# Reading a Binding Site: A Minibinder against a Bacterial Cation Transporter

The target is a cation transporter from Odoribacter laneus, and the sequence shown may be just one of its domains. Every complex described here is a computer model, and every binding outcome is a prediction drawn from such models, not a measurement.

The site poses a mixed chemical problem. Its strands and loops offer aromatic rings (Phe13, Tyr111, Phe113, Tyr179), a greasy stretch with Cys144, Val149 and Cys151, polar Ser146 and Thr147, and the acid Glu140. A binder must match each patch with a suitable side chain.

Target sequence: MDYVATVYEGGAFATGENSSKPTGGCCEKPAEGVATVCFKAAQMGCGGCVAKVQNNMKTEAGVKNIVCDLPTKSVKIEYDPTVTDVDKLKEGFQKFEYVVTQYYPEENMAYVFFQANQIHCGGCARMVREKIGAEPGVKEVTVCLSTKVVCIAYDAKVSSVEKLVEEFKKFNYEVTECYN

The binder is a 74-residue helical minibinder, and its first two helices do most of the touching.

Starting binder, the first baseline: QLIELLRFILDVSINKGMSPKNFKKIFKKFFNKFKSKSDIKKAKKILKKEAKKNPSYKEAIEEVIEYLDKKEKA

Predicted structure:
């Protein structure tokens, strides 16, 4: 994963769907063609309903992938943000009389942003992602080289800010939360 | 610096689909670090631009802008 100023390109978040610009840590997302949204579709009550959702929404402009989860009545859509948007996707559901609401599965995930001034290069960033990403409960690690900030998405039932700080200390990194 | 960090935090939050509730929480904490009126004005410009790009976050962003307005006047 080549890092000029951002390290988003190594995973679904870390640039798998979009990248920050390499210059100065500017985070304006280029139009890369992959974004993600989750909907609750209360009307999706059976396997036939799942098929109806998939068949109708796969033909919507810009849709790249659809994952339905029947027990939670949720629909995850990957789409090209240069072609469509969340509002247009909602209109797509309305064409076959589905009323959906956007929901954010990450609502149950905790996020912490650490200042890690010892990060100087892509090699340091890769090491941080590998070591911290291997910790129980950590779902994603994103490093911004220009600011030396690490974003960690984690399951707060399994890990904590304190546990993550201790894990950094094991490889001699001293980190502080960016906002206190 | 604070503006560069703001851009990174915005990109992470929006592109990974962070909930508006978590968005508001994180940005209100982050903006406690903003003390300069110049930095606050720059942050509001960036947030307003982002709200136009991402209408699903418009209400959450507007709440964060209101927080900054109150901080600027305090």
């Amino acid at each position: 994963m080549d890092y000029v100023a951002t390290v988003y390109e190594g995973g679904a978040f870390a640039t798998g769907e979009n990248s920050s610009k390499p210059t100065g840590g500017c985070c304006e997302k280029p139009a890369e063609g992959v974004a993600t949204v989750c909907f609750k579709a209360a009307q999706m009550g059976c396997g036939g309903c799942v098929a109806k959702v998939q068949n109708n929404m796969k033909t919507e402009a810009g849709v790249k992938n659809i994952v339905c989860d029947l027990p939670t009545k949720s629909v995850k859509i990957e789409y090209d943000p240069t072609v469509t948007d969340v509002d247009k996707l909602k209109e797509g559901f309305q064409k076959f009389e589905y009323v959906v609401t956007q929901y954010y599965p990450e609502e149950n995930m905790a996020y912490v942003f650490f200042q890690a001034n010892q990060i100087h290069c892509g090699g340091c960033a890769r090491m941080v992602r590998e070591k911290i990403g291997a910790e129980p409960g950590v779902k994603e690690v994103t490093v911004c080289l220009s600011t030396k900030v690490v974003c960690i998405a984690y399951d707060a039932k399994v890990s904590s800010v304190e546990k993550l700080v201790e894990e950094f200390k094991k490889f001699n990194y001293e980190v502080t939360e960016c906002y206190n | 610096q604070l503006i560069e960090l703001l851009r990174f935090i915005l990109d992470v939050s929006i592109n990974k689909g962070m909930s508006p509730k978590n968005f508001k929480k994180i940005f209100k904490k982050f903006f406690n670090k903003f003390k300069s009126k110049s930095d606050i004005k720059k942050a509001k410009k960036i947030l307003k631009k982002e709200a136009k790009k991402n209408p699903s976050y418009k209400e959450a962003i507007e709440e964060v802008i209101e927080y900054l307005d109150k901080k600027e006047k305090a």

## Helix 1 across the strands

Problem: Round 1 makes four changes together: F8H, D11W, V12L and G17K. In the baseline, binder Phe8 packs against the target's Phe113, Thr142, Cys144, Val149 and Cys151, and Val12 against Phe113 and Cys151. Asp11 and Gly17 make only marginal contact. How does the set affect this binder compared with the baseline?

Solution: It probably underperforms by a wide margin, so the baseline stays as it was. The model gives no trustworthy placement for the new side chains, so their contacts cannot explain the drop. Polar histidine may suit Phe8's greasy surroundings poorly, but four simultaneous changes leave the cause open.

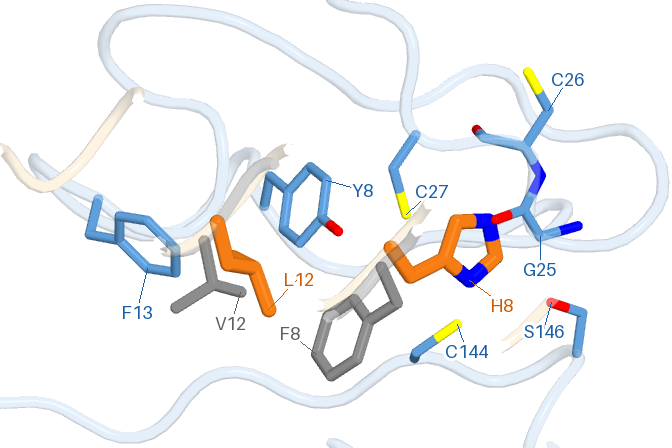
Close-up of F8H and V12L, laid onto the earlier design's pose, with old side chains gray, new ones orange and target residues including Phe13, Cys144 and Ser146 blue. Throughout, dashed lines are the polar contacts of just the one model drawn; the description keeps to bonds found in a majority of the models.

Problem: Round 2 is a single change, L5K. Binder Leu5, near the start of helix 1, packs on the target's Val149 and Cys178. Can the lysine variant out-bind the baseline?

Solution: Yes, it is predicted to, and L5K joins the baseline. Lys5 hydrogen-bonds to target Gln115 and packs on Thr147 and Val149. A likely reason is that lysine's long chain can still lie against nonpolar atoms while its charged end finds a polar partner.

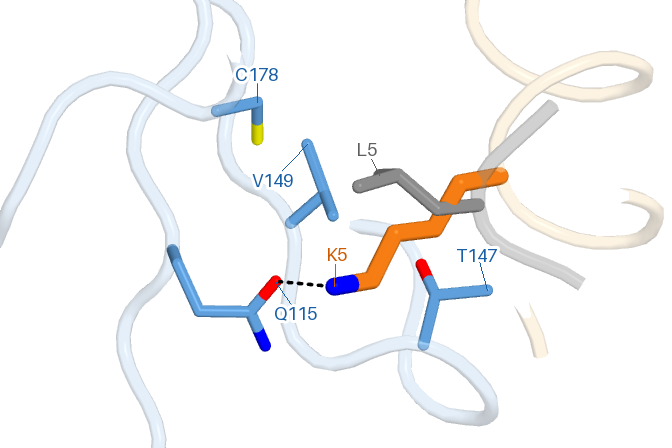
Close-up of L5K with the target's Gln115, Thr147, Val149 and Cys178.

Problem: Round 3 is K16R. Lys16, near the end of helix 1, packs on the target's Glu140 and forms a salt bridge with it. Does arginine raise, lower or preserve binding?

Solution: It raises it, by prediction, and the baseline now carries K16R as well. Arg16 keeps the salt bridge and adds a hydrogen bond to target Thr6. Arginine has the same positive charge and more hydrogen-bonding capacity, which plausibly accounts for the gain.

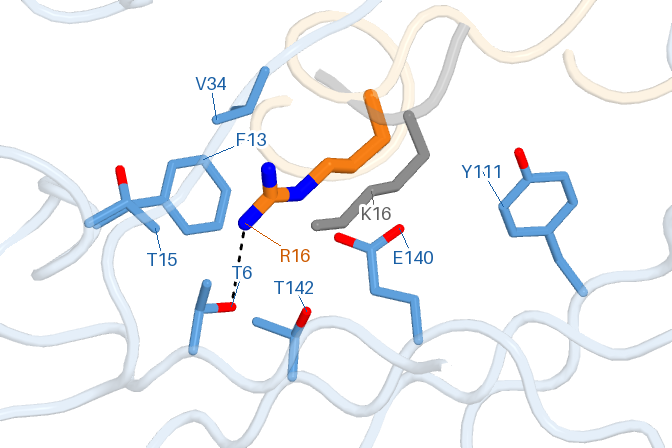
Close-up of K16R with the target's Thr6, Tyr111 and Glu140.

## The core of helix 1 and its neighbors

Problem: Round 4 combines D11V, S13F, G17N and F30M. Asp11 hydrogen-bonds to the target's Tyr8 and packs on Tyr8 and Phe13. Ser13 and Gly17 have slight contact, while Phe30, on helix 2, packs on Tyr179. If the baseline acquires all four, which way would binding move?

Solution: Downward, most likely, and by a lot; none is kept. Some contacts are gained: Phe13 of the binder packs on target Phe113, and Asn17 hydrogen-bonds to Gln102 and to the backbone of Tyr103. Met30 keeps Tyr179, but Val11 has no steady contact. The binder also shifts, costing Glu4 its hydrogen bond to Ser146 and Val12 its packing on the target's Phe13 and Phe113. Those losses may outweigh the gains, though no single change can be blamed.

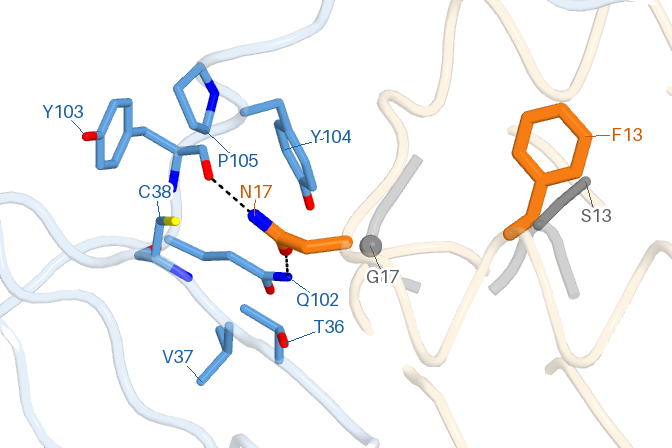
Close-up of G17N and S13F with the target's Val37, Gln102, Tyr103 and Tyr104.

Problem: Round 5 combines F8M, D11S, I26V and S56Q. Phe8 now packs on the target's Tyr8, Phe113, Thr142, Cys144 and Val149. Asp11 holds Tyr8 and Phe13, Ile26 packs on Phe113 and Tyr179, and Ser56 touches nothing steadily. How does this set compare with the baseline?

Solution: It probably falls far behind, and the baseline is unchanged. Met8 keeps only Cys144 and Val149, Ser11 moves to Pro30, and Val26 loses Tyr179. Gln56 still has no steady contact. Smaller or less aromatic side chains seem to fill this surface less well, but the changes cannot be separated.

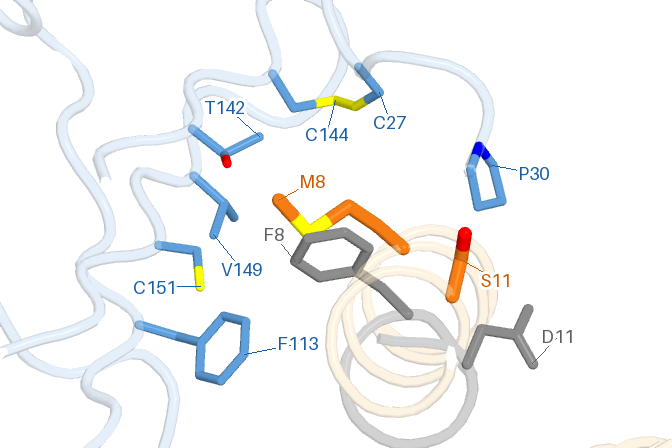
Close-up of F8M and D11S with the target's Pro30, Phe113, Cys144 and Val149.

Problem: Round 6 is V12S alone. Val12 sits in the middle of helix 1, against the target's Phe13, Phe113 and Cys151. Can the serine variant out-bind the baseline?

Solution: No, it is predicted to fall short, so valine stays. Ser12 still reaches Phe113 and Cys151 but loses Phe13, and in the shifted pose Asp11 loses its contacts with Tyr8. Serine is small and polar, a likely poor match for aromatic rings.

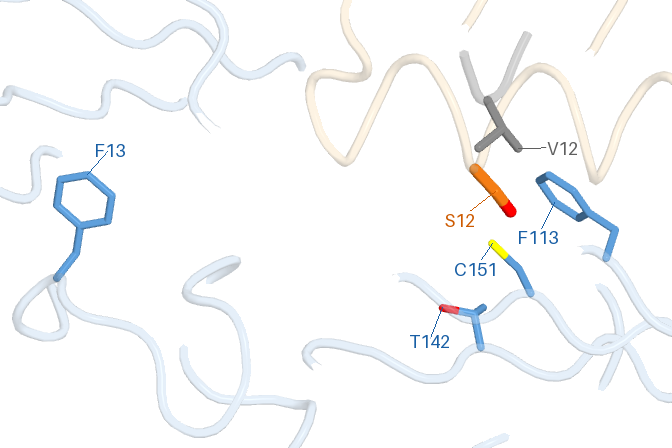
Close-up of V12S with the target's Phe13, Phe113, Thr142 and Cys151.

Problem: Round 7 is I9T. Ile9, also on helix 1, packs on the target's Phe113. Does threonine raise, lower or preserve binding?

Solution: It lowers it, according to the prediction, and isoleucine stays. Thr9 keeps Phe113 and even gains packing and a hydrogen bond at Tyr179. Yet Val12 loses Phe113, and Lys33 loses its packing on Tyr179. Perhaps the extra hydrogen bond does not repay the lost nonpolar bulk.

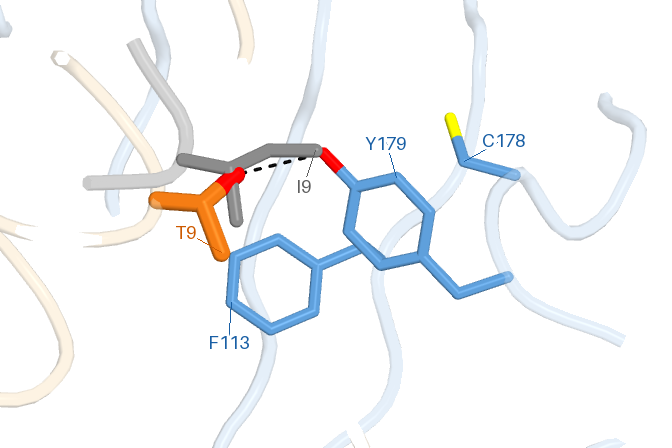
Close-up of I9T with the target's Phe113, Cys178 and Tyr179.

## Where helix 2 meets the aromatic edge

Problem: Round 8 is N22Q. Asn22, on helix 2, only grazes the target's Met109 and Tyr111. If the baseline acquires glutamine here, which way would binding move?

Solution: Upward, most likely, and N22Q is carried forward. Gln22 hydrogen-bonds to the backbone of Met109 and packs on Tyr111, although Ser19 loses a backbone hydrogen bond to Glu106. Glutamine has the same amide group on a longer chain, which probably helps it reach.

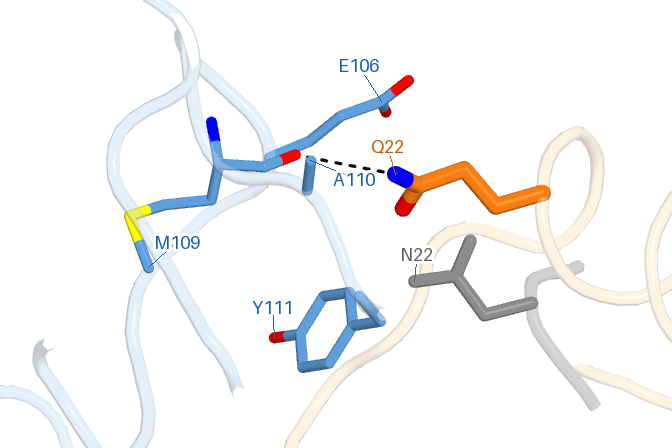
Close-up of N22Q with the target's Glu106, Met109, Ala110 and Tyr111.

Problem: Round 9 is N15E. Asn15, on helix 1, packs on the target's Phe13. How does glutamate affect this binder compared with the baseline?

Solution: It probably underperforms, so asparagine stays. Glu15 still packs on Phe13, and Arg16 even gains packing on Tyr111. The contacts do not explain the drop; the added negative charge is the obvious chemical difference, but its role is unclear.

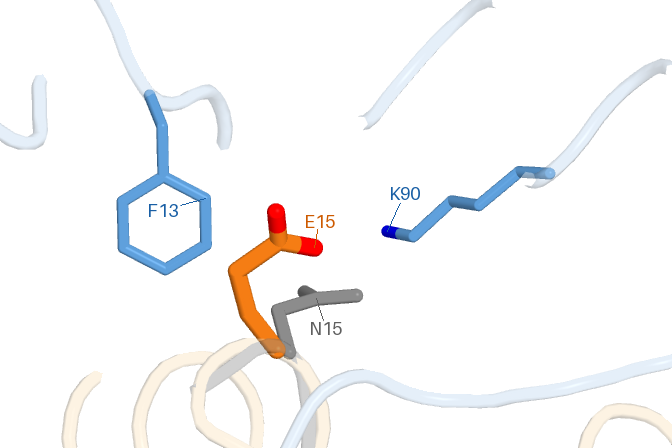
Close-up of N15E, the old binder laid onto the new pose, with the target's Phe13 and Lys90.

Problem: Round 10 is K29Y. Lys29, on helix 2, packs on the target's Tyr179. Can a tyrosine there out-bind the baseline?

Solution: No, it is predicted to fall far short, and lysine stays. Tyr29 still packs on Tyr179, but Ile26 no longer does, and the backbone of Arg16 loses its hydrogen bond to Tyr111. A rigid ring in place of a flexible chain may disturb its neighbors.

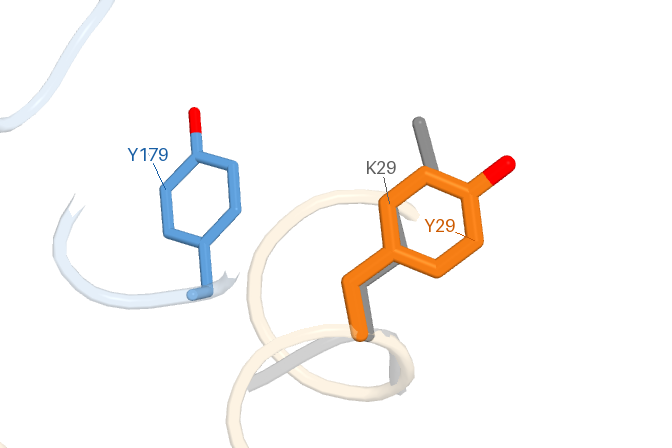
Close-up of K29Y, the old binder laid onto the new pose, with the target's Tyr179.

Problem: Round 11 combines I9M, S56R, Y67V and K73N. Ile9 packs on the target's Phe113, while Ser56, Tyr67 and Lys73, all on helix 4, have no steady target contact. Does the set raise, lower or preserve binding?

Solution: It raises it, the prediction says, and all four changes enter the baseline. Met9 keeps Phe113, Arg56 packs on Tyr104, and Val67 and Asn73 remain without steady contact. Elsewhere, Gln22 gains a hydrogen bond to the backbone of Tyr111. Methionine preserves nonpolar character at position 9, but the gain belongs to the group, not to any one member.

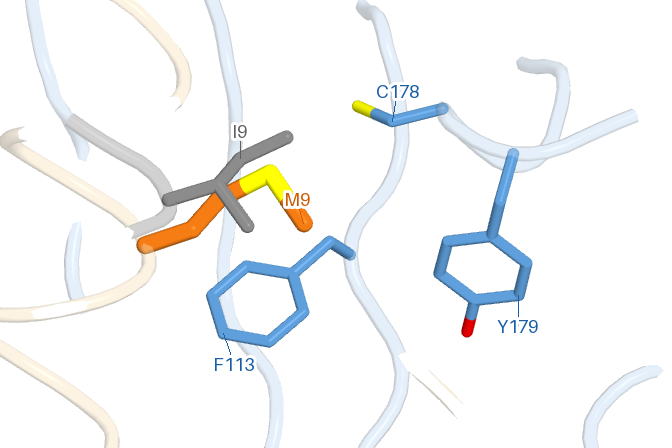
Close-up of I9M with the target's Phe113, Cys178 and Tyr179.

## The Tyr8 and Phe13 edge, and the strands beside it

Problem: Round 12 is D11T. Asp11 hydrogen-bonds to the target's Tyr8 and packs on Tyr8 and Phe13. If the baseline acquires threonine here, which way would binding move?

Solution: Probably nowhere; it stays about flat, and the baseline keeps aspartate. Thr11 gives up all of those contacts and merely grazes Pro30. The hydrogen bond to Tyr8 therefore seems to contribute little to the predicted binding.

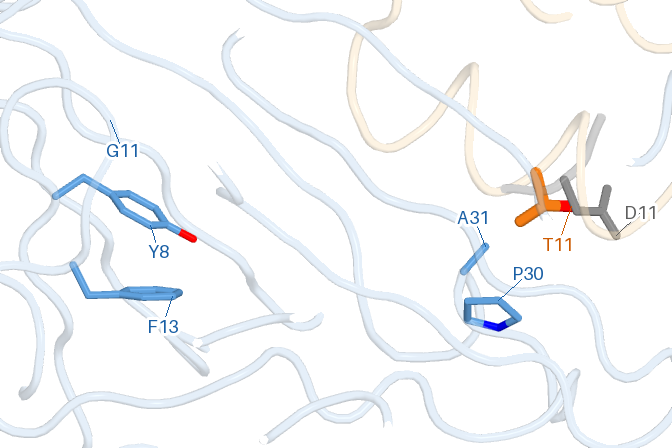
Close-up of D11T with the target's Tyr8, Phe13 and Pro30.

Problem: Round 13 is D11N, at the same position and with the same starting contacts. How does asparagine compare with the baseline?

Solution: It probably about matches it, and aspartate again stays. Asn11 packs on Tyr8 and Phe13 without the hydrogen bond, while Arg56 loses Tyr104. Asparagine is close to aspartate in size but uncharged, so neither the charge nor the hydrogen bond appears essential.

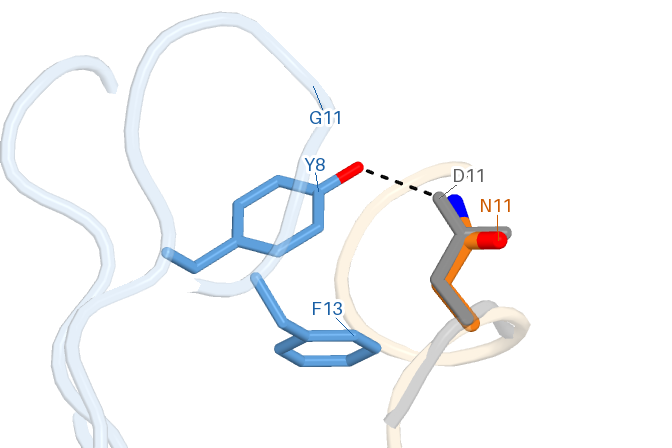
Close-up of D11N with the target's Tyr8, Gly11 and Phe13.

Problem: Round 14 is F8N alone. Phe8 packs on the target's Tyr8, Phe113, Thr142, Cys144 and Val149. Can asparagine out-bind the baseline?

Solution: No, it is predicted to fall far short, so phenylalanine stays. Asn8 hydrogen-bonds to Thr147 and packs on Cys27 and Cys144, but loses the aromatic contacts, and the pose shifts. A small polar side chain probably cannot replace a large nonpolar ring here.

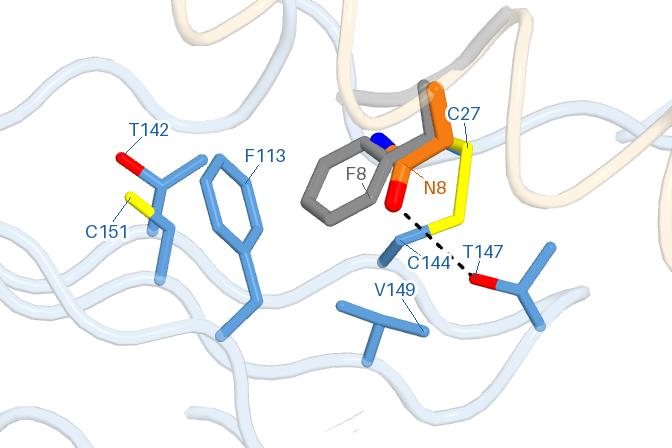
Close-up of F8N with the target's Phe113, Cys144, Thr147 and Val149.

Problem: Round 15 is R16K. Arg16 has its salt bridge with the target's Glu140, a hydrogen bond to Thr6, packing on Tyr111 and Glu140, and a backbone hydrogen bond to Tyr111. Does lysine raise, lower or preserve binding?

Solution: It roughly preserves it, by prediction, and the baseline keeps arginine. Lys16 loses Thr6 but retains the other contacts, while Val12 and Asn15 lose Phe13. The shared positive charge is a likely reason for the tie.

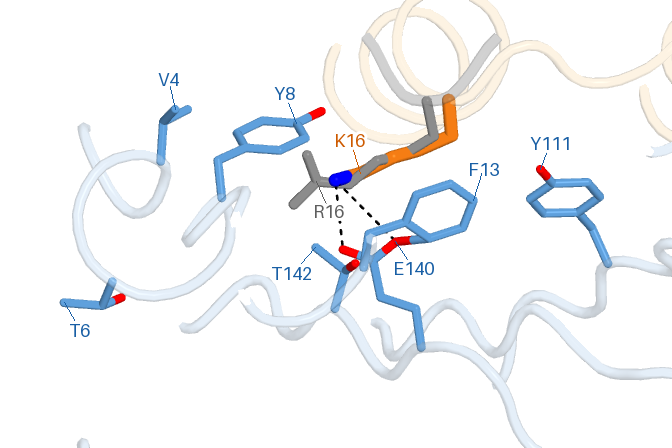
Close-up of R16K with the target's Thr6, Tyr111 and Glu140.

The overall best is the baseline set in round 11, carrying L5K, I9M, K16R, N22Q, S56R, Y67V and K73N. It is predicted to bind far better than the starting design.

Final binder: QLIEKLRFMLDVSINRGMSPKQFKKIFKKFFNKFKSKSDIKKAKKILKKEAKKNPRYKEAIEEVIEVLDKKENA

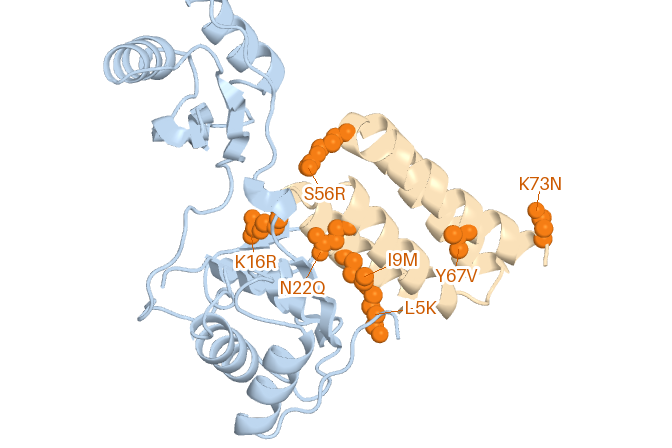
The whole final complex, with the target pale blue, the binder pale orange and the side chains that differ from the start shown as orange spheres.

## What this target wants from a binder

The predictions favor a nonpolar ridge on helix 1. Position 8 carries much of it and wants a large aromatic ring: asparagine alone is costly, and histidine and methionine appear only in losing combinations. Position 12 wants a nonpolar side chain such as valine, not serine. Position 9 favors isoleucine or methionine over threonine, though methionine was never tested alone.

Around that ridge, polar reach helps. Lysine at 5 is favored over leucine. Position 16 wants a positive charge facing Glu140; arginine beat lysine in the early design but only tied with it later, so its advantage depends on context. On helix 2, glutamine at 22 is favored over asparagine, and lysine at 29 over tyrosine.

Glutamate is best avoided at 15, for reasons the contacts leave unclear. Position 11 is forgiving, since aspartate, asparagine and threonine come out about even. Arginine at 56 may help through Tyr104, but it arrived with other changes, so its own worth remains open.

The broader lesson is that a new contact is not automatically a gain. Several changes here add a hydrogen bond and still lose in the predictions, often when nonpolar packing is given up elsewhere.